Designing a minibinder against archaeal transcription factor IIB

A tyrosine on one of the target's helices sits amid leucines and valines, in a greasy patch bordered by charged side chains. This is the binding site on transcription initiation factor IIB from Nitrososphaerota, and the binder is a 66-residue miniprotein. All structures and binding outcomes here are computed, and none has been tested by experiment.

Target sequence: MNIKKGDLAACYRLLVKELDLKIPVVDSVQNVARIASKIGLSEKTKRHAIDILRRAEETKISAGKNPMALAATALYISCVIMGEGHTQRDFAEAANITEVTIRNRYKGLFALIKD

Starting binder sequence: SEAEDQAMMAKGLTILSRTLARVRALKRAGKDEEIDASVYASAFEGPRIAETMLVSDAPLLNPDNQ

Structure prediction before any mutation:
Amino acid sequence: MNIKKGDLAACYRLLVKELDLKIPVVDSVQNVARIASKIGLSEKTKRHAIDILRRAEETKISAGKNPMALAATALYISCVIMGEGHTQRDFAEAANITEVTIRNRYKGLFALIKD
Amino acid sequence: SEAEDQAMMAKGLTILSRTLARVRALKRAGKDEEIDASVYASAFEGPRIAETMLVSDAPLLNPDNQ
């Protein structure tokens, strides 16, 4: 059977509705998509960054942290791992944050990678 | 690869469907309190797969964009 993206999305939306979730679950995905679009990052890099951010949410590491900083840092780490050749400054500029902020989040997010 | 993507989407759809059915069953039984964080924790894989596979189609994930 050929699973369509629409089928997966429809089931996701129904679950979110049934659990009465506010759309902040989608905010981190949207932040990743916006930053990655400004830089021109690959699908694999974006997907890898989403995995990092979801693990950060599961382990509570993201609590109290700037969502944009987390998204930018997760993307930077994923970009380095995928070998796409962008600098911390590229991500800081795209996310409208500082390189210091990315460096401050780096170690905590990097520790979540199992590969 | 398209085959790997299809397998992951099938896995995600299966997990999400099972979670949705469980939530609806708990609501029908009047056990809304049991839907809480334990259901979220056990259901993380389904939403994670969907968010990962649909990152470039993020508007589809928004419940308000039916």
């Amino acid at each position: 059977m050929n699973i369509k993206k629409g089928d997966l999305a429809a089931c996701y939306r129904l679950l979110v509705k049934e659990l009465d979730l506010k759309i902040p679950v989608v905010d981190s995905v949207q932040n990743v998509a916006r930053i990655a679009s400004k830089i021109g990052l690959s699908e694999k890099t974006k997907r890898h960054a989403i995995d990092i951010l979801r693990r950060a949410e599961e382990t509570k590491i993201s609590a109290g942290k700037n969502p944009m900083a987390l998204a930018a840092t997760a993307l930077y780490i994923s970009c380095v791992i995928m070998g796409e050749g962008h600098t911390q400054r590229d991500f800081a500029e795209a996310a409208n944050i500082t390189e210091v902020t990315i460096r401050n989040r780096y170690k905590g997010l990097f520790a979540l990678i199992k590969d | 690869s398209e085959a790997e993507d299809q397998a992951m989407m099938a896995k995600g759809l299966t997990i999400l469907s099972r979670t949705l059915a469980r939530v609806r069953a708990l609501k029908r039984a009047g056990k809304d309190e049991e839907i809480d964080a334990s259901v979220y924790a056990s259901a993380f894989e389904g939403p994670r797969i969907a968010e990962t596979m649909l990152v470039s189609d993020a508007p589809l994930l928004n419940p308000d964009n039916q």

In the starting model, the binder's first helix lies along target Ile3, Leu8, Cys11 and Leu15. Its second helix crosses that tyrosine, Tyr12, and a trailing loop reaches target Val29 and Gln30. Each round mutates the current lead, the best design so far.

Round 1. What happens on mutating proline 47 to leucine in the binder's second helix? Result: Predicted binding is improved, and this design becomes the current lead. Proline touched target Tyr12, whereas leucine reaches both Tyr12 and Val16. Binder Ala43 and Phe44 also settle against target Leu15 and Leu21, respectively. Leucine probably covers the hydrophobic patch more fully, and it suits a helix better than proline does.

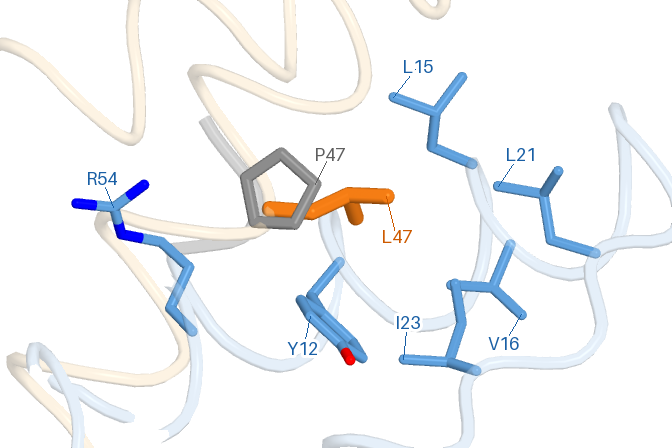
Proline 47 to leucine near target Tyr12, Leu15, Val16 and Leu21, with the old side chain gray, the new one orange and target residues blue. These views use one predicted model apiece and draw its polar contacts as dashes; the text goes by what most predictions agree on, which may be fewer bonds.

Round 2. How does the binder fare with phenylalanine 44 to valine in the second helix and aspartate 57 to threonine in the loop? Result: Predicted binding is unchanged, so neither mutation is kept. Valine loses the ring's contact with target Leu21, and threonine only grazes target Lys5, where aspartate made a salt bridge. Neither interaction seems essential, although the mutations are not tested separately.

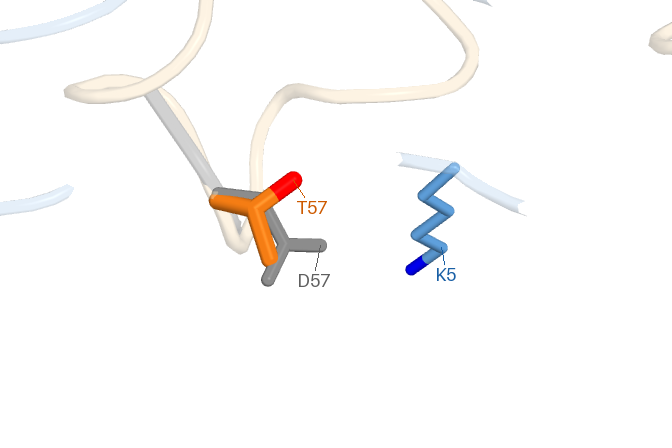
Aspartate 57 to threonine beside target Lys5.

Round 3. What is the effect of tyrosine 40 to tryptophan in the second helix? Result: The design ranks about the same, and Tyr40 stays. Either ring rests on target Leu19 and Leu21. Binder Thr52 picks up target Ile50, but the contacts gained in round 1 disappear. The larger ring appears to rearrange the packing without adding to it.

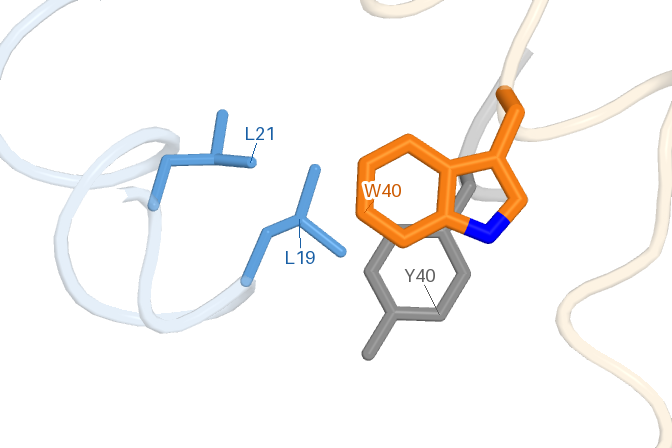
Tyrosine 40 to tryptophan with target Leu19 and Leu21.

Round 4. What does glutamate 51 to lysine, also in the second helix, do? Result: It is predicted to diminish binding and is discarded. Glutamate hydrogen-bonded to target Tyr12 and lay against that ring and Val25. Lysine only brushes target Gln30, and binder Asp5 loses its salt bridge to target Arg47. Lysine cannot accept a hydrogen bond from the tyrosine hydroxyl, and its charge is probably unwelcome near target Arg54.

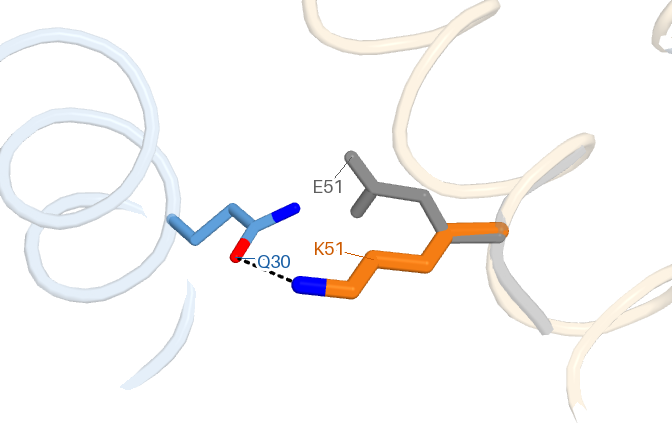
Glutamate 51 to lysine near target Gln30, with the old binder overlaid on the new pose.

Round 5. How does aspartate 64 to asparagine, near the end of the binder's loop, turn out? Result: Predicted binding stays about level, and the current lead stands. Neither side chain has a lasting contact with the target, which may be why removing the charge matters little. Elsewhere, binder Met9 slips off target Leu8.

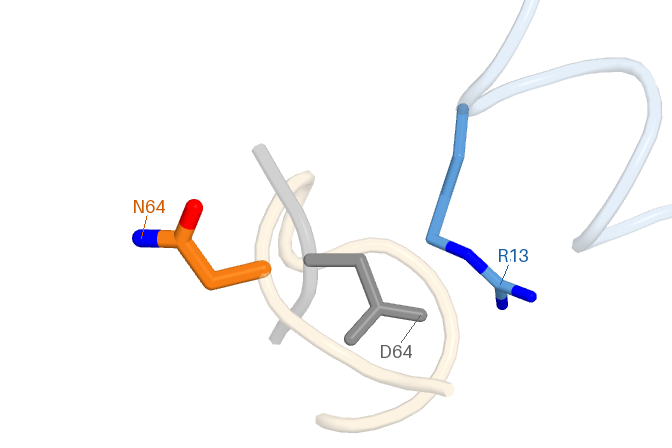
Aspartate 64 to asparagine, shown with target Arg13.

Round 6. What follows from threonine 52 to lysine in the second helix? Result: This mutation is predicted to boost binding and joins the current lead. Threonine leaned on target Arg47. Lysine instead lies along target Ile50 and Asp51 and forms a salt bridge with the aspartate. The likely advantage is a carbon chain long enough to cover the isoleucine, tipped with a charge that complements the acid.

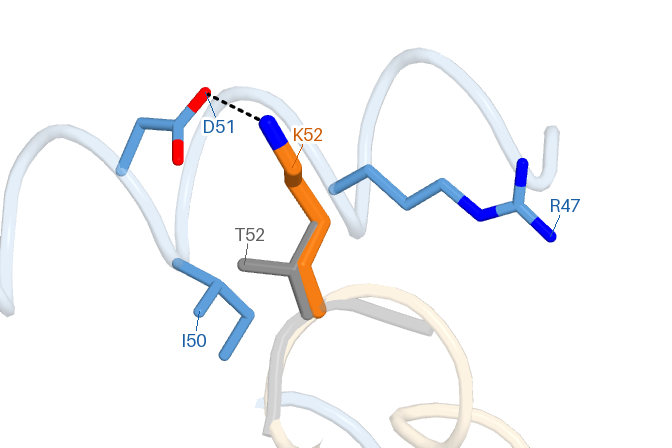
Threonine 52 to lysine with target Arg47, Ile50 and Asp51.

Round 7. What comes of leucine 13 to isoleucine in the binder's first helix? Result: There is no clear change in predicted binding, so Leu13 remains. Both isomers touch target Leu8 and Cys11, with isoleucine trading target Ile3 for Asp7. This patch seems to accept either shape of hydrophobic side chain.

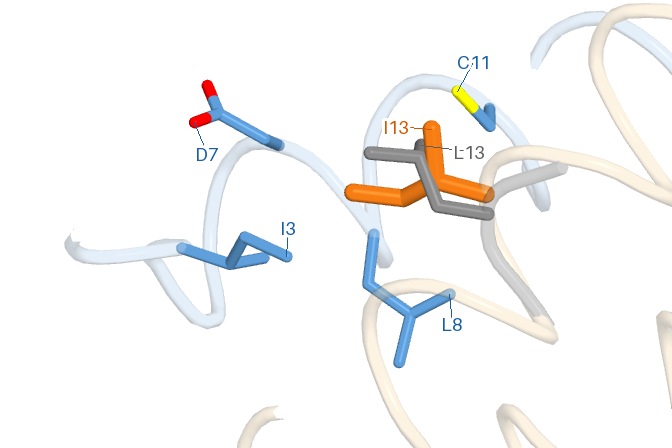
Leucine 13 to isoleucine among target Ile3, Asp7, Leu8 and Cys11.

Round 8. What happens when arginine 24 to methionine in the first helix is combined with glutamate 51 to lysine? Result: The design is expected to be a much weaker binder and is dropped. Methionine gives up the salt bridge to target Glu18. Lys51 pairs with target Asp27, abandoning the hydrogen bond to Tyr12 and the salt bridge to Arg54, and the binder shifts position. The setback is larger than in round 4, hinting that Arg24 contributes, though the current lead has changed since then.

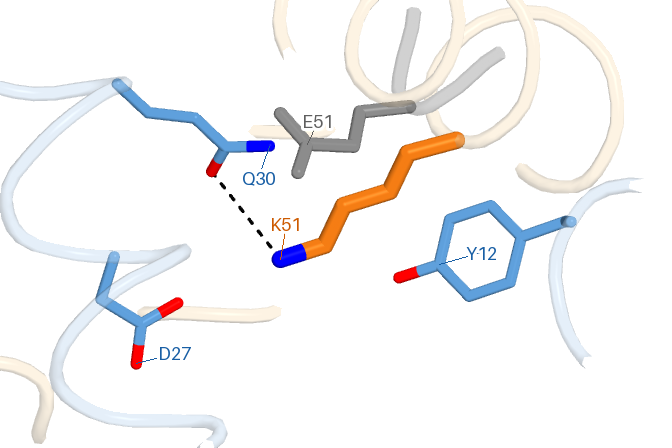
Glutamate 51 to lysine near target Tyr12, Asp27 and Gln30, with the old binder superimposed on the new pose.

Round 9. How do arginine 48 to lysine and lysine 52 to proline, both in the second helix, affect the design? Result: Predicted binding is sharply reduced, and neither is kept. Lys48 lacks arginine's salt bridge to target Glu58 and hardly reaches Arg54. Pro52 loses hold of target Ile50 and Asp51, and binder Ser56 no longer hydrogen-bonds to target Lys46. Proline may also distort the helix, but this pair cannot show how the cost is divided.

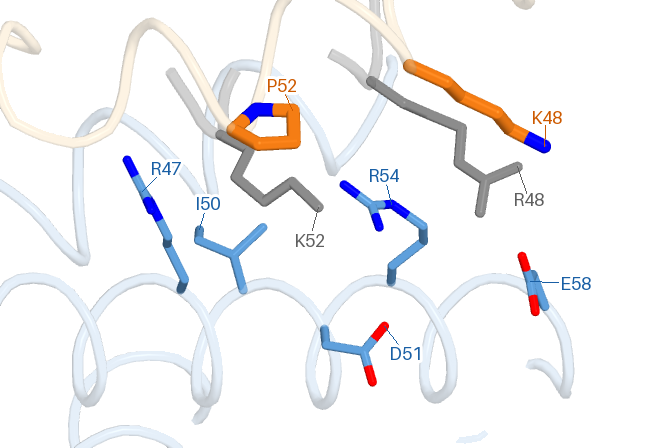
Arginine 48 to lysine and lysine 52 to proline, with target Ile50, Asp51, Arg54 and Glu58.

Round 10. What is the outcome of glutamate 51 to aspartate in the binder? Result: The design ranks worse, so Glu51 stays. Aspartate keeps the hydrogen bond to target Tyr12, the salt bridge to Arg54 and the contact with Val29, but no longer packs against the tyrosine. Taken with round 4, this suggests that the position needs glutamate's length as well as its charge.

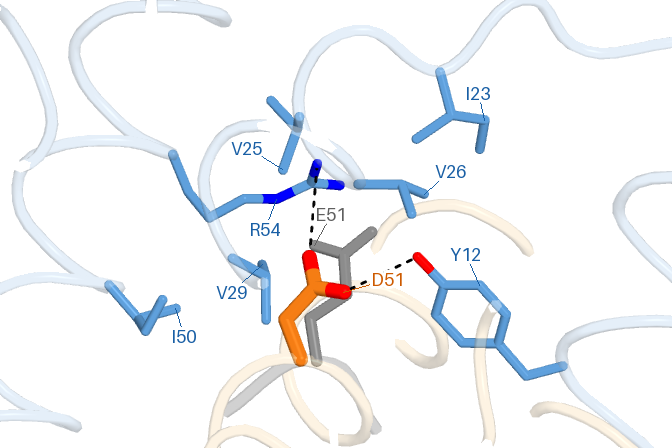
Glutamate 51 to aspartate with target Tyr12, Val29 and Arg54.

Round 11. What if leucine 13 to isoleucine is paired with serine 17 to tryptophan in the first helix? Result: The ranking is essentially unchanged, and both are set aside. Ile13 touches the same target residues as leucine did, plus Asp7. Tryptophan, like serine, only skims target Cys11, so its extra bulk apparently finds little surface to cover.

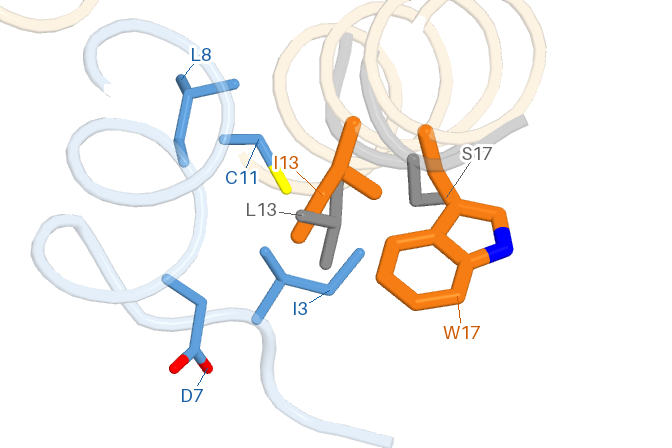
Leucine 13 to isoleucine and serine 17 to tryptophan near target Ile3, Asp7, Leu8 and Cys11.

Round 12. How does alanine 58 to aspartate in the binder's loop fare? Result: It is expected to hurt binding and is not retained. Alanine sat against target Val29 and Gln30, while aspartate leaves them and makes only glancing contact with target Lys5 and Ala9. Binder Leu60 also loses its backbone hydrogen bond to target Arg13. A charge is probably costly to bury against the valine, prompting the loop to rearrange.

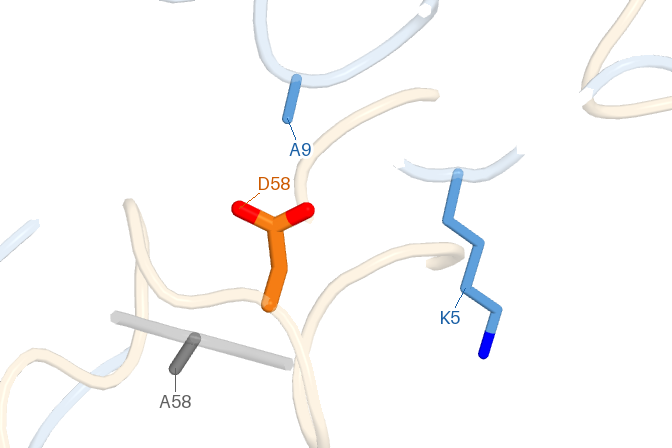
Alanine 58 to aspartate near target Lys5 and Ala9, with the old binder overlaid on the new pose.

Round 13. What do arginine 48 to tyrosine and lysine 52 to methionine do together in the second helix? Result: A weaker binder is expected, and the current lead holds. Tyr48 stays against target Arg54 and hydrogen-bonds to Asp51, but the salt bridge to Glu58 is gone. Met52 moves from target Ile50 and Asp51 to Arg47, where it packs and makes a backbone hydrogen bond. The new interactions apparently fail to repay the loss of the charge pairs.

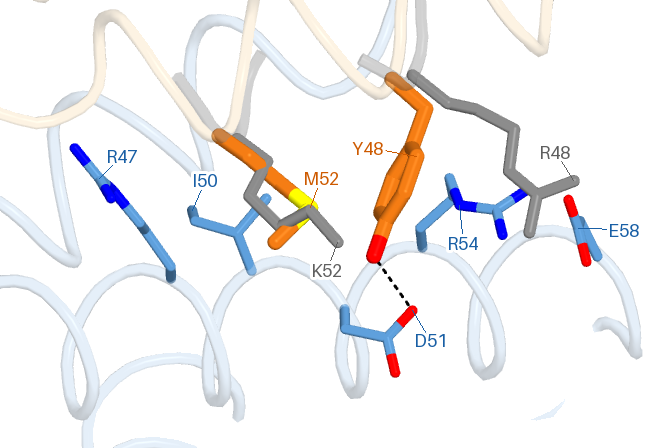
Arginine 48 to tyrosine and lysine 52 to methionine, with target Arg47, Ile50, Asp51, Arg54 and Glu58.

Round 14. What about arginine 48 to tryptophan on its own? Result: Predicted binding barely moves, and Arg48 is kept. Tryptophan spreads over target Val25, Leu53, Arg54 and Glu57. That packing may offset the lost salt bridges from position 48 to target Glu58 and from binder Glu51 to target Arg54. Since arginine is replaceable, losing Lys52 is a plausible, though unproven, cause of the setbacks in rounds 9 and 13.

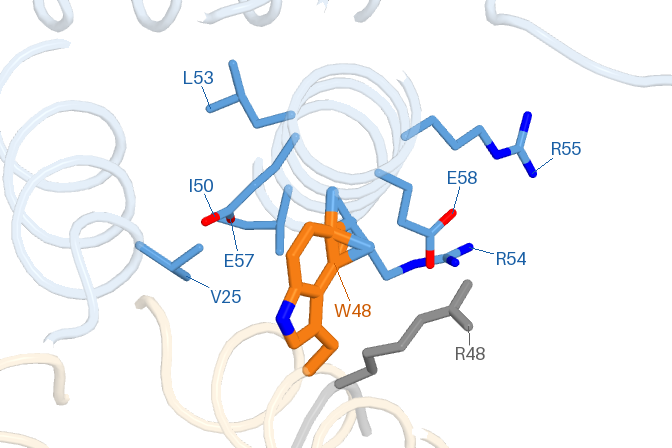
Arginine 48 to tryptophan with target Val25, Leu53, Arg54, Glu57 and Glu58.

Round 15. How does glutamine 6 to histidine in the first helix compare? Result: It ranks about level with the current lead and is not adopted. Glutamine touched target Asn2 and Ile3 and hydrogen-bonded to the Ile3 backbone. Histidine still touches Ile3 but bonds to the backbone of target Met1, which looks like an even exchange.

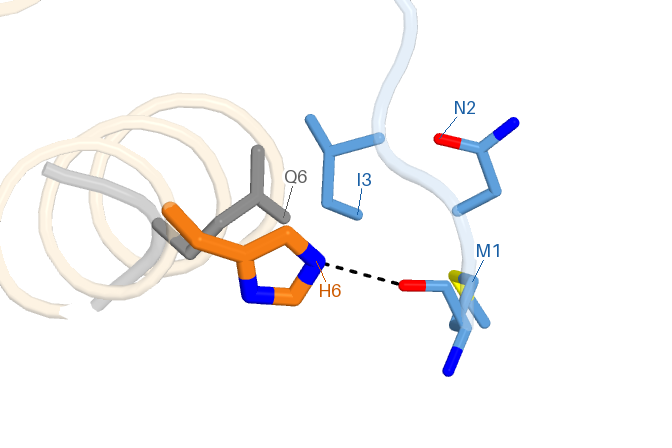
Glutamine 6 to histidine beside target Met1, Asn2 and Ile3.

Round 16. What results from leucine 20 to tyrosine in the first helix, with alanine 58 to isoleucine in the loop? Result: The pair is expected to help binding, and both enter the current lead. Tyr20 covers target Leu14, Leu15 and Glu18, as leucine did, while Ile58 rests on target Gln30 without alanine's contact to Val29. Binder Val23 gains target Glu18, and binder Val55 gains target Ala33. Larger side chains may fill the interface more snugly, but neither mutation can be credited alone.

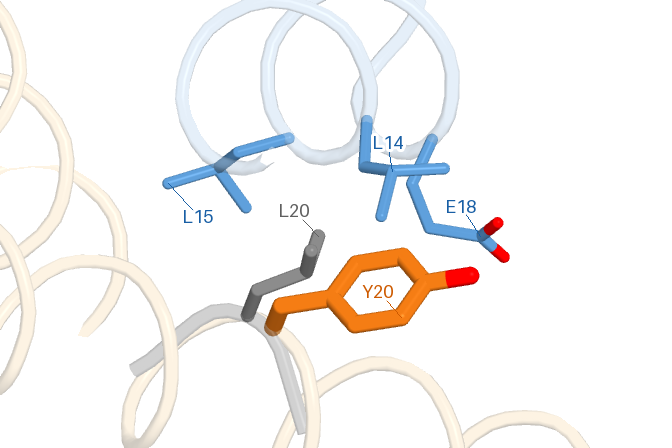
Leucine 20 to tyrosine with target Leu14, Leu15 and Glu18.

Round 17. What is the effect of phenylalanine 44 to tyrosine in the second helix, with proline 59 to aspartate in the loop? Result: The design ranks better, and both mutations are carried forward. Tyr44 keeps the contact with target Leu21 but loses Ile23, and neither residue at position 59 steadily touches the target. The contacts do not explain the gain or show which mutation supplies it.

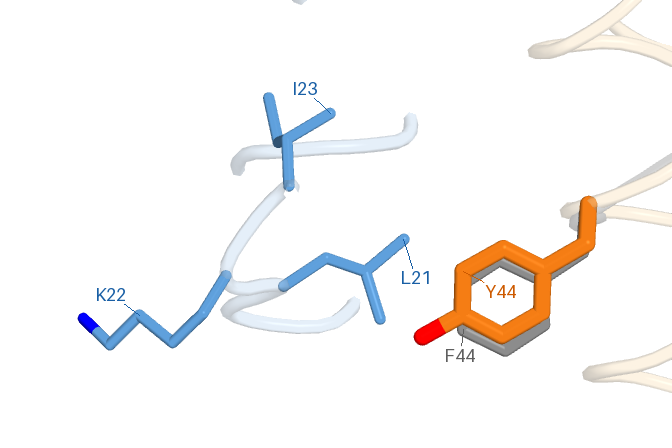
Phenylalanine 44 to tyrosine near target Leu21, Lys22 and Ile23.

The round 17 design is the best overall, ranking far better than the start, with a confidently predicted interface. It carries the new binder residues Tyr20, Tyr44, Leu47, Lys52, Ile58 and Asp59.

Final binder sequence: SEAEDQAMMAKGLTILSRTYARVRALKRAGKDEEIDASVYASAYEGLRIAEKMLVSDIDLLNPDNQ

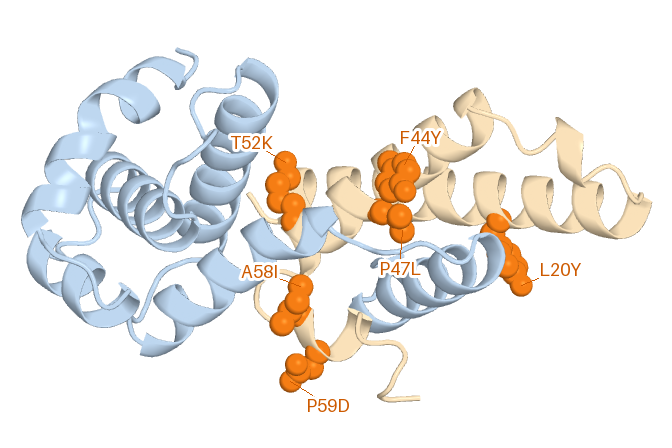
The whole final complex, with the target pale blue, the binder pale orange and side chains that differ from the start as orange spheres.

What does this target want from a binder? The predictions favor hydrophobic cover around target Tyr12, with leucine at binder position 47 extending to target Val16. Binder Met9, Leu13, Leu16 and Leu54 continue that cover across the target's Ile3, Leu8 and Cys11. At binder position 51, the models prefer glutamate, which both hydrogen-bonds to Tyr12 and packs against it. Next door, they favor Lys52, lying over target Ile50 and pairing with Asp51. Binder Arg24 and Lys27 complement target Glu18 and are probably worth keeping.

The models also favor Tyr20 with Ile58, and Tyr44 with Asp59, though only as pairs. They tolerate the substitutions tried at binder positions 6, 13, 17, 40, 57 and 64, as well as tryptophan at 48. They argue against reversing the charge or shortening the side chain at 51, placing an acid at 58, and giving up the positive charges at 48 and 52 together or pairing a proline at 52 with lysine at 48.